# Tuning a nanobody against archaeal NusA

The starting design was a 116-residue nanobody (VHH) modelled against an archaeal protein annotated as a probable transcription termination protein, NusA.

Target sequence: MPTLSNEDLQAISLFGQMTGAHATDFLQSEDTVFFVVDKGEIGRAIGKQGANIERLRKAFGKPVELAETADSLDAFLRGIFLPAQIKDIKLMEKNGKKTVNVTVEGKDKGLAIGRGGARIKKARLLAKRQYDVEDVKIS

Starting design: QVQLVESGGGLVQPRGSLRLSCAASGFTLKNYIMSWYRQAPGKEREMVSTISADGVYANYSDSVKGRFTISRDNAKNTVYLHMNSLKPEDTAVYYCNALRGGENPWGQGTQVTVSS

Here is the predicted structure of the unmutated complex.
């Protein structure tokens, strides 16, 4: 588990107050806020017809993306890449640096990359945060 | 230049009240979560209260729940902390801060002293 700052704890507390779901991590980029949510709670976090996501966007002043905790890096990444069909996930480690190769069904490559690369960027950011992974590649 | 200026502190008797203000310049408050922190001598800075960008949600540390109220007036680019039922343990320098990511400057703070 990454170390949580006072800002992270504030964000996580507001997330729980607004959604009723438990977040275990908070991370932000220049233009996006990310929450990692407890297993089984992502539906509650999204809310009916996305109502909670919209409230979160207004409360945080940025678009909000969610990921679900998992028991392994493999399960974590499969969750992020849904609905893309993943054929294989292979972890490579050399000189202490971790890289992951994700093989997707050919028809799903565009989906796994996402519009403007949004999904692969999310995967890279969260995999680095949660599992100390330096890169995630799609093949 | 992003700047936050805290004011409204002072010396007050136990069970007294104060209203702190945080005026922002160089950015528009309405787009940011805002928080109050405090730091007593020899202690680490701790969160007191946080308010969402739209003002709809707030939370509080356990030590101040029911006694302090955070609010904001986005038209005045200002955040407030209404402090009631003050205790000597509330003595600290109070700071406001924005959840902006990256660089996150602190102001000089405002001293609150609750006499024993």
């Amino acid at each position: 588990m990454p170390t949580l700052s006072n800002e992270d704890l504030q964000a996580i507390s507001l997330f729980g107050q607004m959604t009723g779901a438990h977040a275990t991590d908070f991370l932000q980029s220049e233009d996006t806020v990310f929450f990692v949510v407890d297993k089984g709670e992502i539906g509650r976090a999204i809310g009916k017809q996305g109502a909670n996501i919209e409230r979160l966007r207004k409360a945080f002043g940025k678009p909000v993306e969610l990921a679900e905790t998992a028991d392994s890096l493999d399960a974590f990444l499969r969750g992020i890449f849904l609905p893309a069909q993943i054929k294989d996930i292979k972890l490579m480690e050399k000189n202490g640096k971790k890289t992951v190769n994700v093989t997707v069904e050919g028809k799903d490559k565009g989906l796994a990359i996402g519009r403007g690369g949004a999904r692969i960027k999310k995967a890279r950011l969260l995999a680095k945060r949660q599992y100390d992974v330096e890169d995630v590649k799609i093949s | 230049q992003v700047q936050l200026v805290e004011s409204g502190g002072g010396l007050v008797q136990p069970r007294g009240s104060l209203r702190l203000s945080c005026a922002a310049s160089g950015f528009t408050l309405k787009n940011y979560i805002m928080s109050w922190y405090r730091q007593a001598p020899g202690k680490e800075r701790e969160m007191v209260s946080t308010i969402s960008a739209d003002g709809v949600y707030a939370n509080y540390s356990d030590s101040v729940k029911g006694r302090f109220t955070i609010s904001r007036d986005n038209a005045k680019n200002t955040v407030y902390l209404h402090m009631n039922s003050l205790k000597p343990e509330d003595t600290a320098v109070y700071y406001c801060n924005a959840l902006r990511g990256g660089e996150n400057p602190w102001g000089q703070g405002t001293q609150v002293t609750v006499s024993s």

Residues are numbered sequentially along each chain, not by an antibody scheme. All structures and effects on binding here were computational predictions, and none was measured.

The nanobody sat mainly against helices of the target. Its S35, Y37 and T50 hydrogen-bonded to target Q10, with M47 alongside, and its I33 covered target L14 and F60. In CDR2, S52 and A53 met target A59, Y57 lay on target L14 and M18, and N59 hydrogen-bonded to target S13. In CDR3, L99 rested on target E7 and F26.

## Step 1: I33L/S52P

Binder I33, in CDR1, lay against target L14 and F60, and S52, in CDR2, against target A59. The I33L/S52P variant was predicted to perform worse than the running best, still the starting design. It had no reliable pose. Proline may have strained the loop, or leucine may have fitted poorly, but the two were not separated.

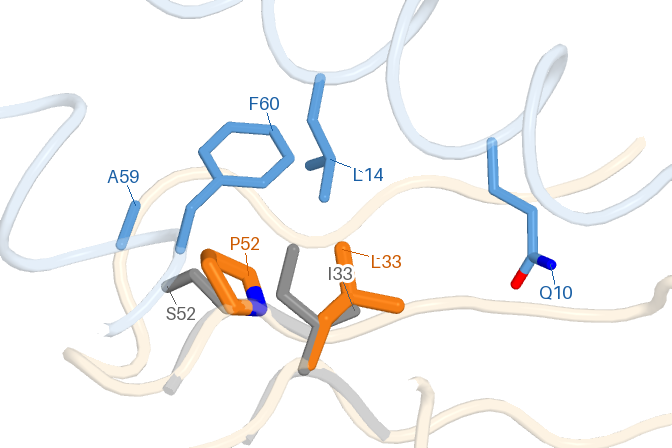
I33L/S52P overlaid on the earlier pose near target Q10, L14, A59 and F60, with old side chains gray, new ones orange and target residues blue. Dashes in these pictures mark polar contacts in a single prediction; the description keeps to bonds found in a majority of the models.

## Step 2: G101A

Binder G101, in CDR3, only grazed target Q28. The G101A mutation boosted predicted affinity and was carried forward. Alanine packed against Q28, although binder T50 lost its hydrogen bond to target Q10. The added methyl group probably filled a small gap, and may also have steadied the loop.

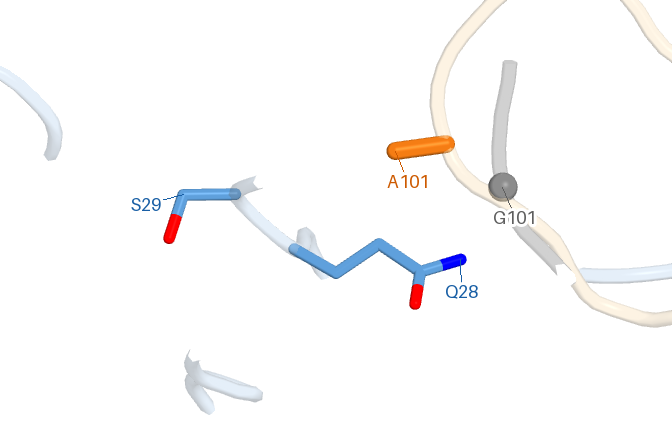
G101A beside target Q28 and S29.

## Step 3: Y57Q

In the running best, CDR2 residue Y57 covered target L14 and M18 and hydrogen-bonded to target R55. With Y57Q, the binder was expected to grip far more loosely. No dependable pose emerged. Glutamine can form hydrogen bonds, but it probably could not replace a broad ring lying on nonpolar side chains.

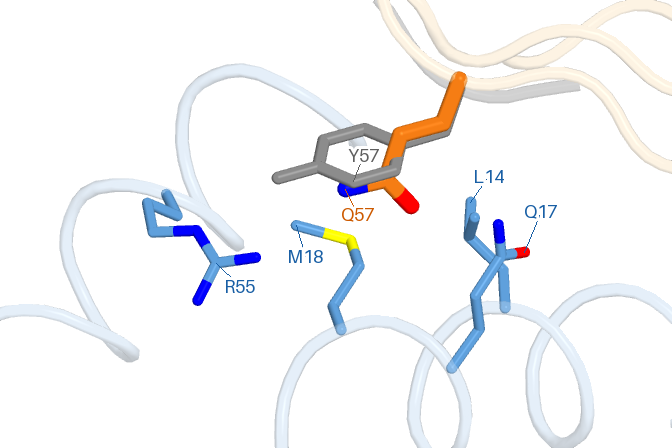
Y57Q overlaid on the earlier pose near target L14, Q17, M18 and R55.

## Step 4: S52R/A58Y

In CDR2, S52 sat against target A59, while A58 brushed target Q17. The S52R/A58Y form gripped much less tightly in the prediction, and its placement was uncertain. Both new residues were far bulkier, and arginine brought positive charge toward target R55 and K58, so either mutation could have been responsible.

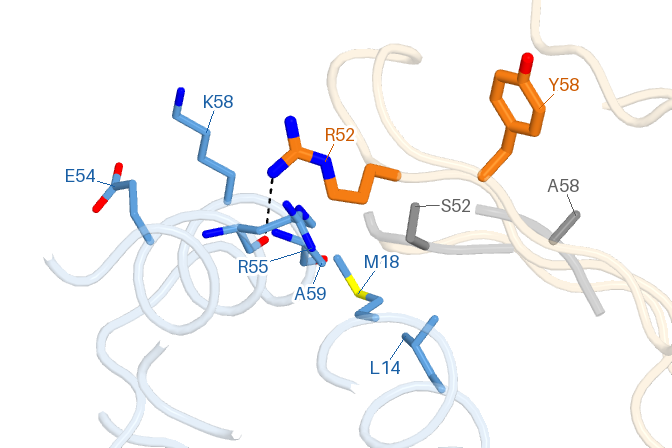
S52R/A58Y near target L14, M18, R55, K58 and A59.

## Step 5: A53Y/L99H

Binder A53 formed a backbone-to-backbone hydrogen bond with target A59 and touched target F60. Binder L99 rested on target E7 and F26. The A53Y/L99H variant was predicted to perform far worse than the running best, with no settled pose. Tyrosine may have crowded the close backbone approach, or polar histidine may have suited F26 poorly.

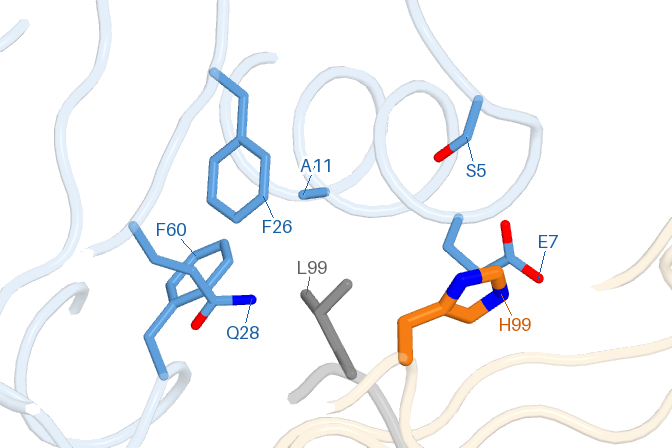
L99H overlaid on the earlier pose near target E7, A11, F26 and F60.

## Step 6: A101V

Binder A101 packed against target Q28. The A101V mutation left predicted affinity about unchanged and was not kept. Valine reached target S29 as well, and binder N59 gained a hydrogen bond to target S13, but binder Y57 lost contact with target L14. These changes may have offset one another.

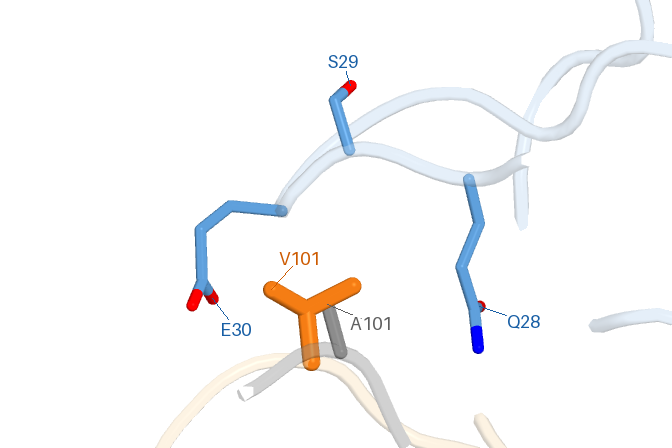
A101V beside target Q28, S29 and E30.

## Step 7: R100P

Binder R100, in CDR3, made only glancing contact with target Q28. Once R100P was made, the modelled grip was much looser than that of the running best. The variant could not be placed reliably. So light a contact hardly explained this, but proline removed a charge and restricted the backbone, and either could have mattered.

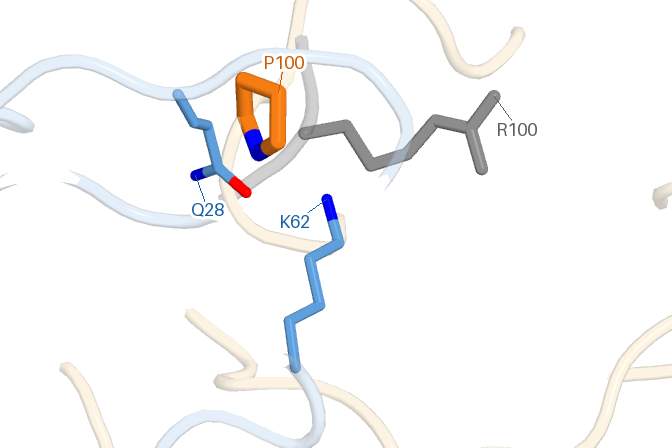
R100P near target Q28 and K62.

## Step 8: A53I/D54F

Binder A53 met target A59 and F60, and its CDR2 neighbour D54 lay against target K58. The A53I/D54F form was computed to grip far less tightly, and had no convincing pose. The pair added nonpolar bulk and removed a negative charge beside a lysine, though the contribution of each mutation was unknown.

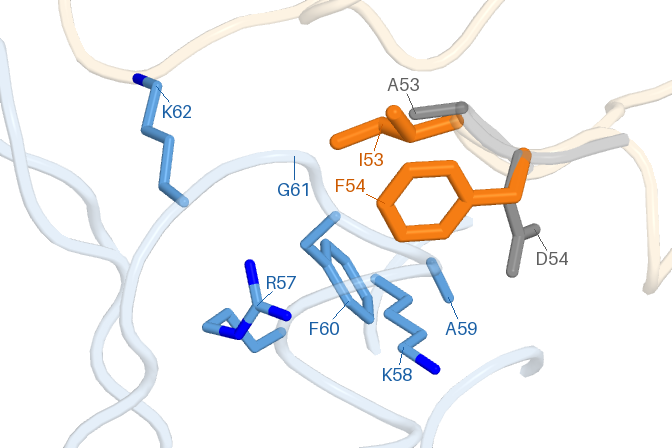
A53I/D54F overlaid on the earlier pose near target K58, A59 and F60.

## Step 9: L99I

Binder L99 lay across target E7 and F26. Against the target, the L99I variant was predicted to perform worse than the running best. Isoleucine touched the same residues, so the contacts did not explain the loss. Its branch nearer the backbone may have fitted less comfortably.

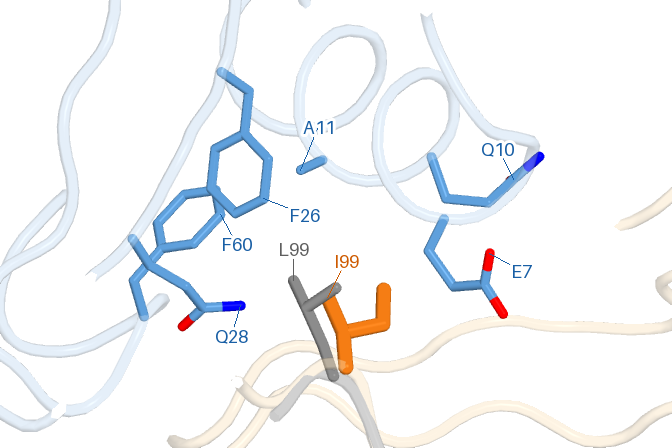
L99I near target E7, Q10, A11, F26 and F60.

## Step 10: T50N/D54Y

In CDR2, T50 now only skimmed target Q10, while D54 rested on target K58. The T50N/D54Y mutations severely compromised predicted affinity, leaving the pose unresolved. Aspartate 54 of the binder had again given way to an aromatic residue, but asparagine could also have contributed.

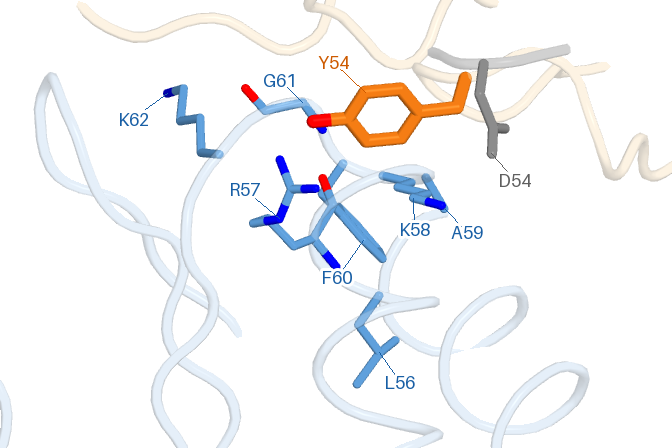
D54Y overlaid on the earlier pose near target R57, K58, A59 and G61.

## Step 11: D54E

Here binder D54, next to target K58, was changed alone. With D54E, the binder was expected to grip far more loosely than the running best. No trustworthy pose was found. Glutamate kept the negative charge, so charge alone was not enough. Aspartate's shorter reach, or its ability to support a tight turn, probably mattered.

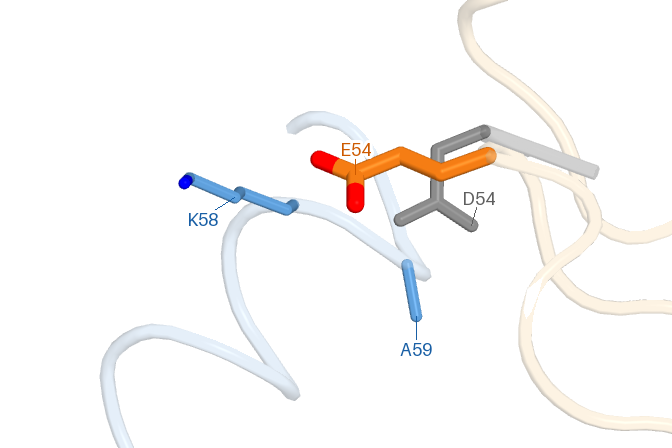
D54E beside target K58 and A59.

## Step 12: D54I

This step put a branched, nonpolar residue in place of binder D54 against target K58. The D54I form gripped much less tightly in the model and lacked a clear pose. Together with D54E, this suggested a specific need for aspartate, whose loss might also have sufficed to explain steps 8 and 10.

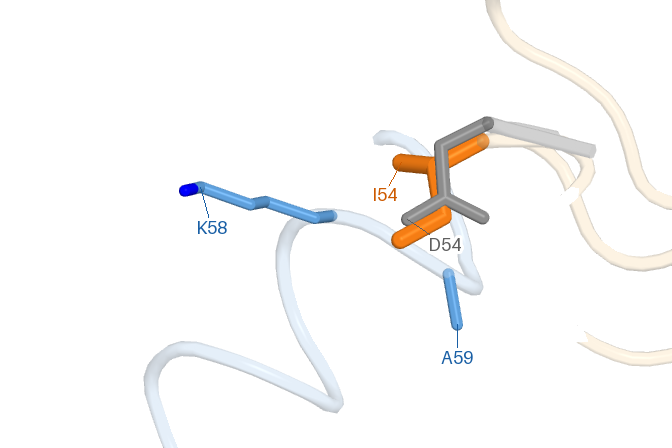
D54I overlaid on the earlier pose beside target K58 and A59.

## Step 13: N31K

Binder N31, in CDR1, lightly touched target F60 and G61. The N31K variant was predicted to perform on par with the running best and was not retained. Lysine made the same faint contacts, probably because this position lay at the rim, with room for a longer side chain.

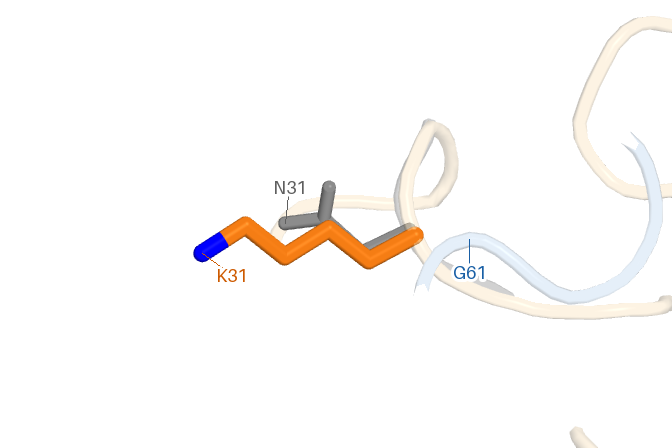
N31K near target G61.

## Step 14: R100K

Binder R100 lay just within reach of target Q28. The R100K mutation raised predicted affinity and joined G101A in the running best. Lysine also only grazed Q28, but binder L99 gained contact with target F60. The benefit may have been indirect, with a slimmer positive side chain letting CDR3 settle closer.

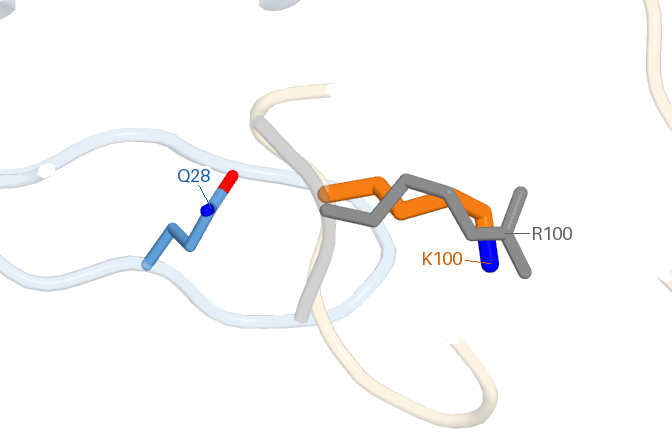
R100K near target Q28.

## Step 15: A101T

Binder A101 still rested on target Q28. Once A101T was made, the binder was predicted to grip more loosely than the running best. Threonine kept that contact. Binder Y37 gained a hydrogen bond to target E7, while binder N59 lost one to target Q17. Since similarly shaped valine had been tolerated, the polar hydroxyl was a plausible cause.

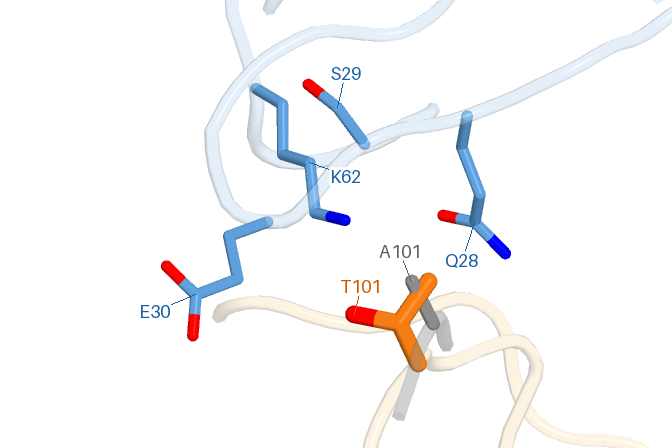
A101T near target Q28, S29, E30 and K62.

## Step 16: N31T/D54L

Binder N31 brushed target F60 and G61, and binder D54 lay on target K58. The N31T/D54L form was computed to grip far less tightly, with no reliable placement. The earlier single mutations made loss of aspartate the likelier cause, although threonine was never tested alone.

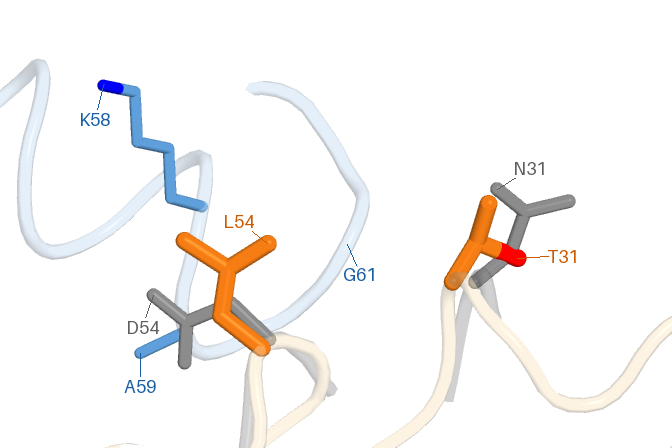
N31T/D54L overlaid on the earlier pose near target K58, A59 and G61.

## Step 17: K100A

Binder K100 had only marginal contact with target Q28. The K100A variant was predicted to perform far worse than the running best, and its pose was undetermined. With alanine and proline both unfavourable, this position seemed to need a long, positive side chain, for reasons its direct contacts did not reveal.

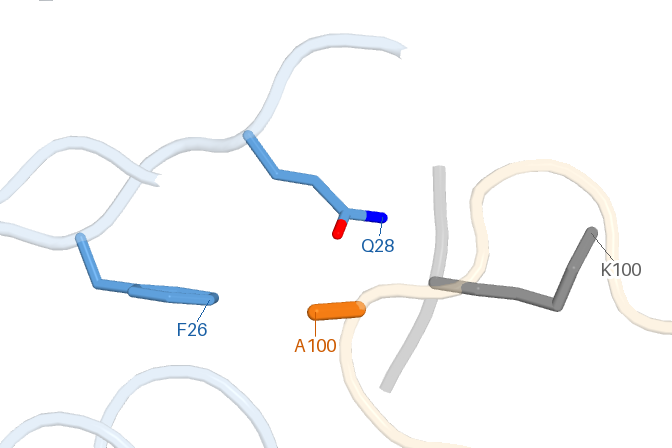
K100A near target F26 and Q28.

## Step 18: I33V/E103G

Binder I33 covered target L14 and F60, while E103, in CDR3, had no consistent target contact. The I33V/E103G mutations boosted predicted affinity and were both kept. Valine held the same contacts, glycine stayed clear of the target, and binder Y37 shifted from target E7 to N6. A snugger fit or a freer, less acidic CDR3 may have helped, but neither mutation was isolated.

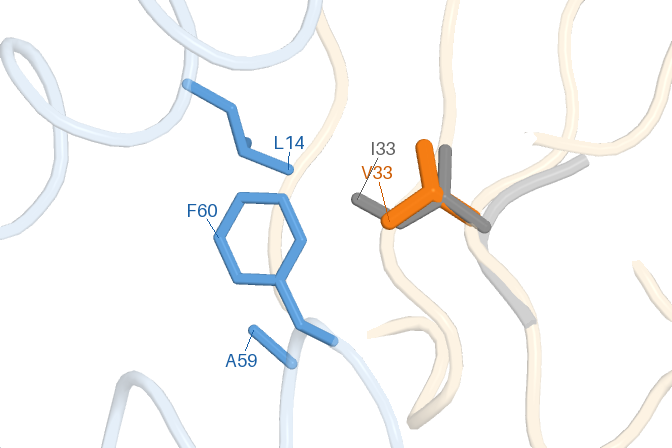
I33V near target L14, A59 and F60.

## The final design and what the target favors

The best design carried I33V/R100K/G101A/E103G. Its predicted binding was far better than that of the start, and its interface was modelled with moderate confidence.

Final design: QVQLVESGGGLVQPRGSLRLSCAASGFTLKNYVMSWYRQAPGKEREMVSTISADGVYANYSDSVKGRFTISRDNAKNTVYLHMNSLKPEDTAVYYCNALKAGGNPWGQGTQVTVSS

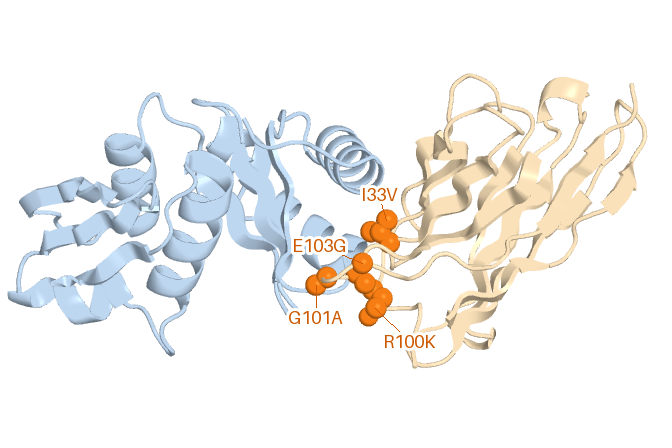
The final complex, with the target pale blue, the binder pale orange and side chains that differ from the start as orange spheres.

The predictions favored nonpolar cover for the target's L14, M18, F26 and F60, supplied by binder V33, Y57 and L99. Around this, binder Y37 met target N6, M47 and T50 met target Q10, and N59 hydrogen-bonded to target S13. CDR2 fared best with aspartate at 54 against target K58, and with small S52 and A53 beside target A59, though these last two were changed only in pairs. In CDR3, the predictions favored a long positive residue at 100, preferably lysine, and a small nonpolar one at 101 against target Q28 and S29.

They argued against replacing binder D54, even with glutamate, and against glutamine at 57, isoleucine at 99, proline or alanine at 100, and threonine at 101.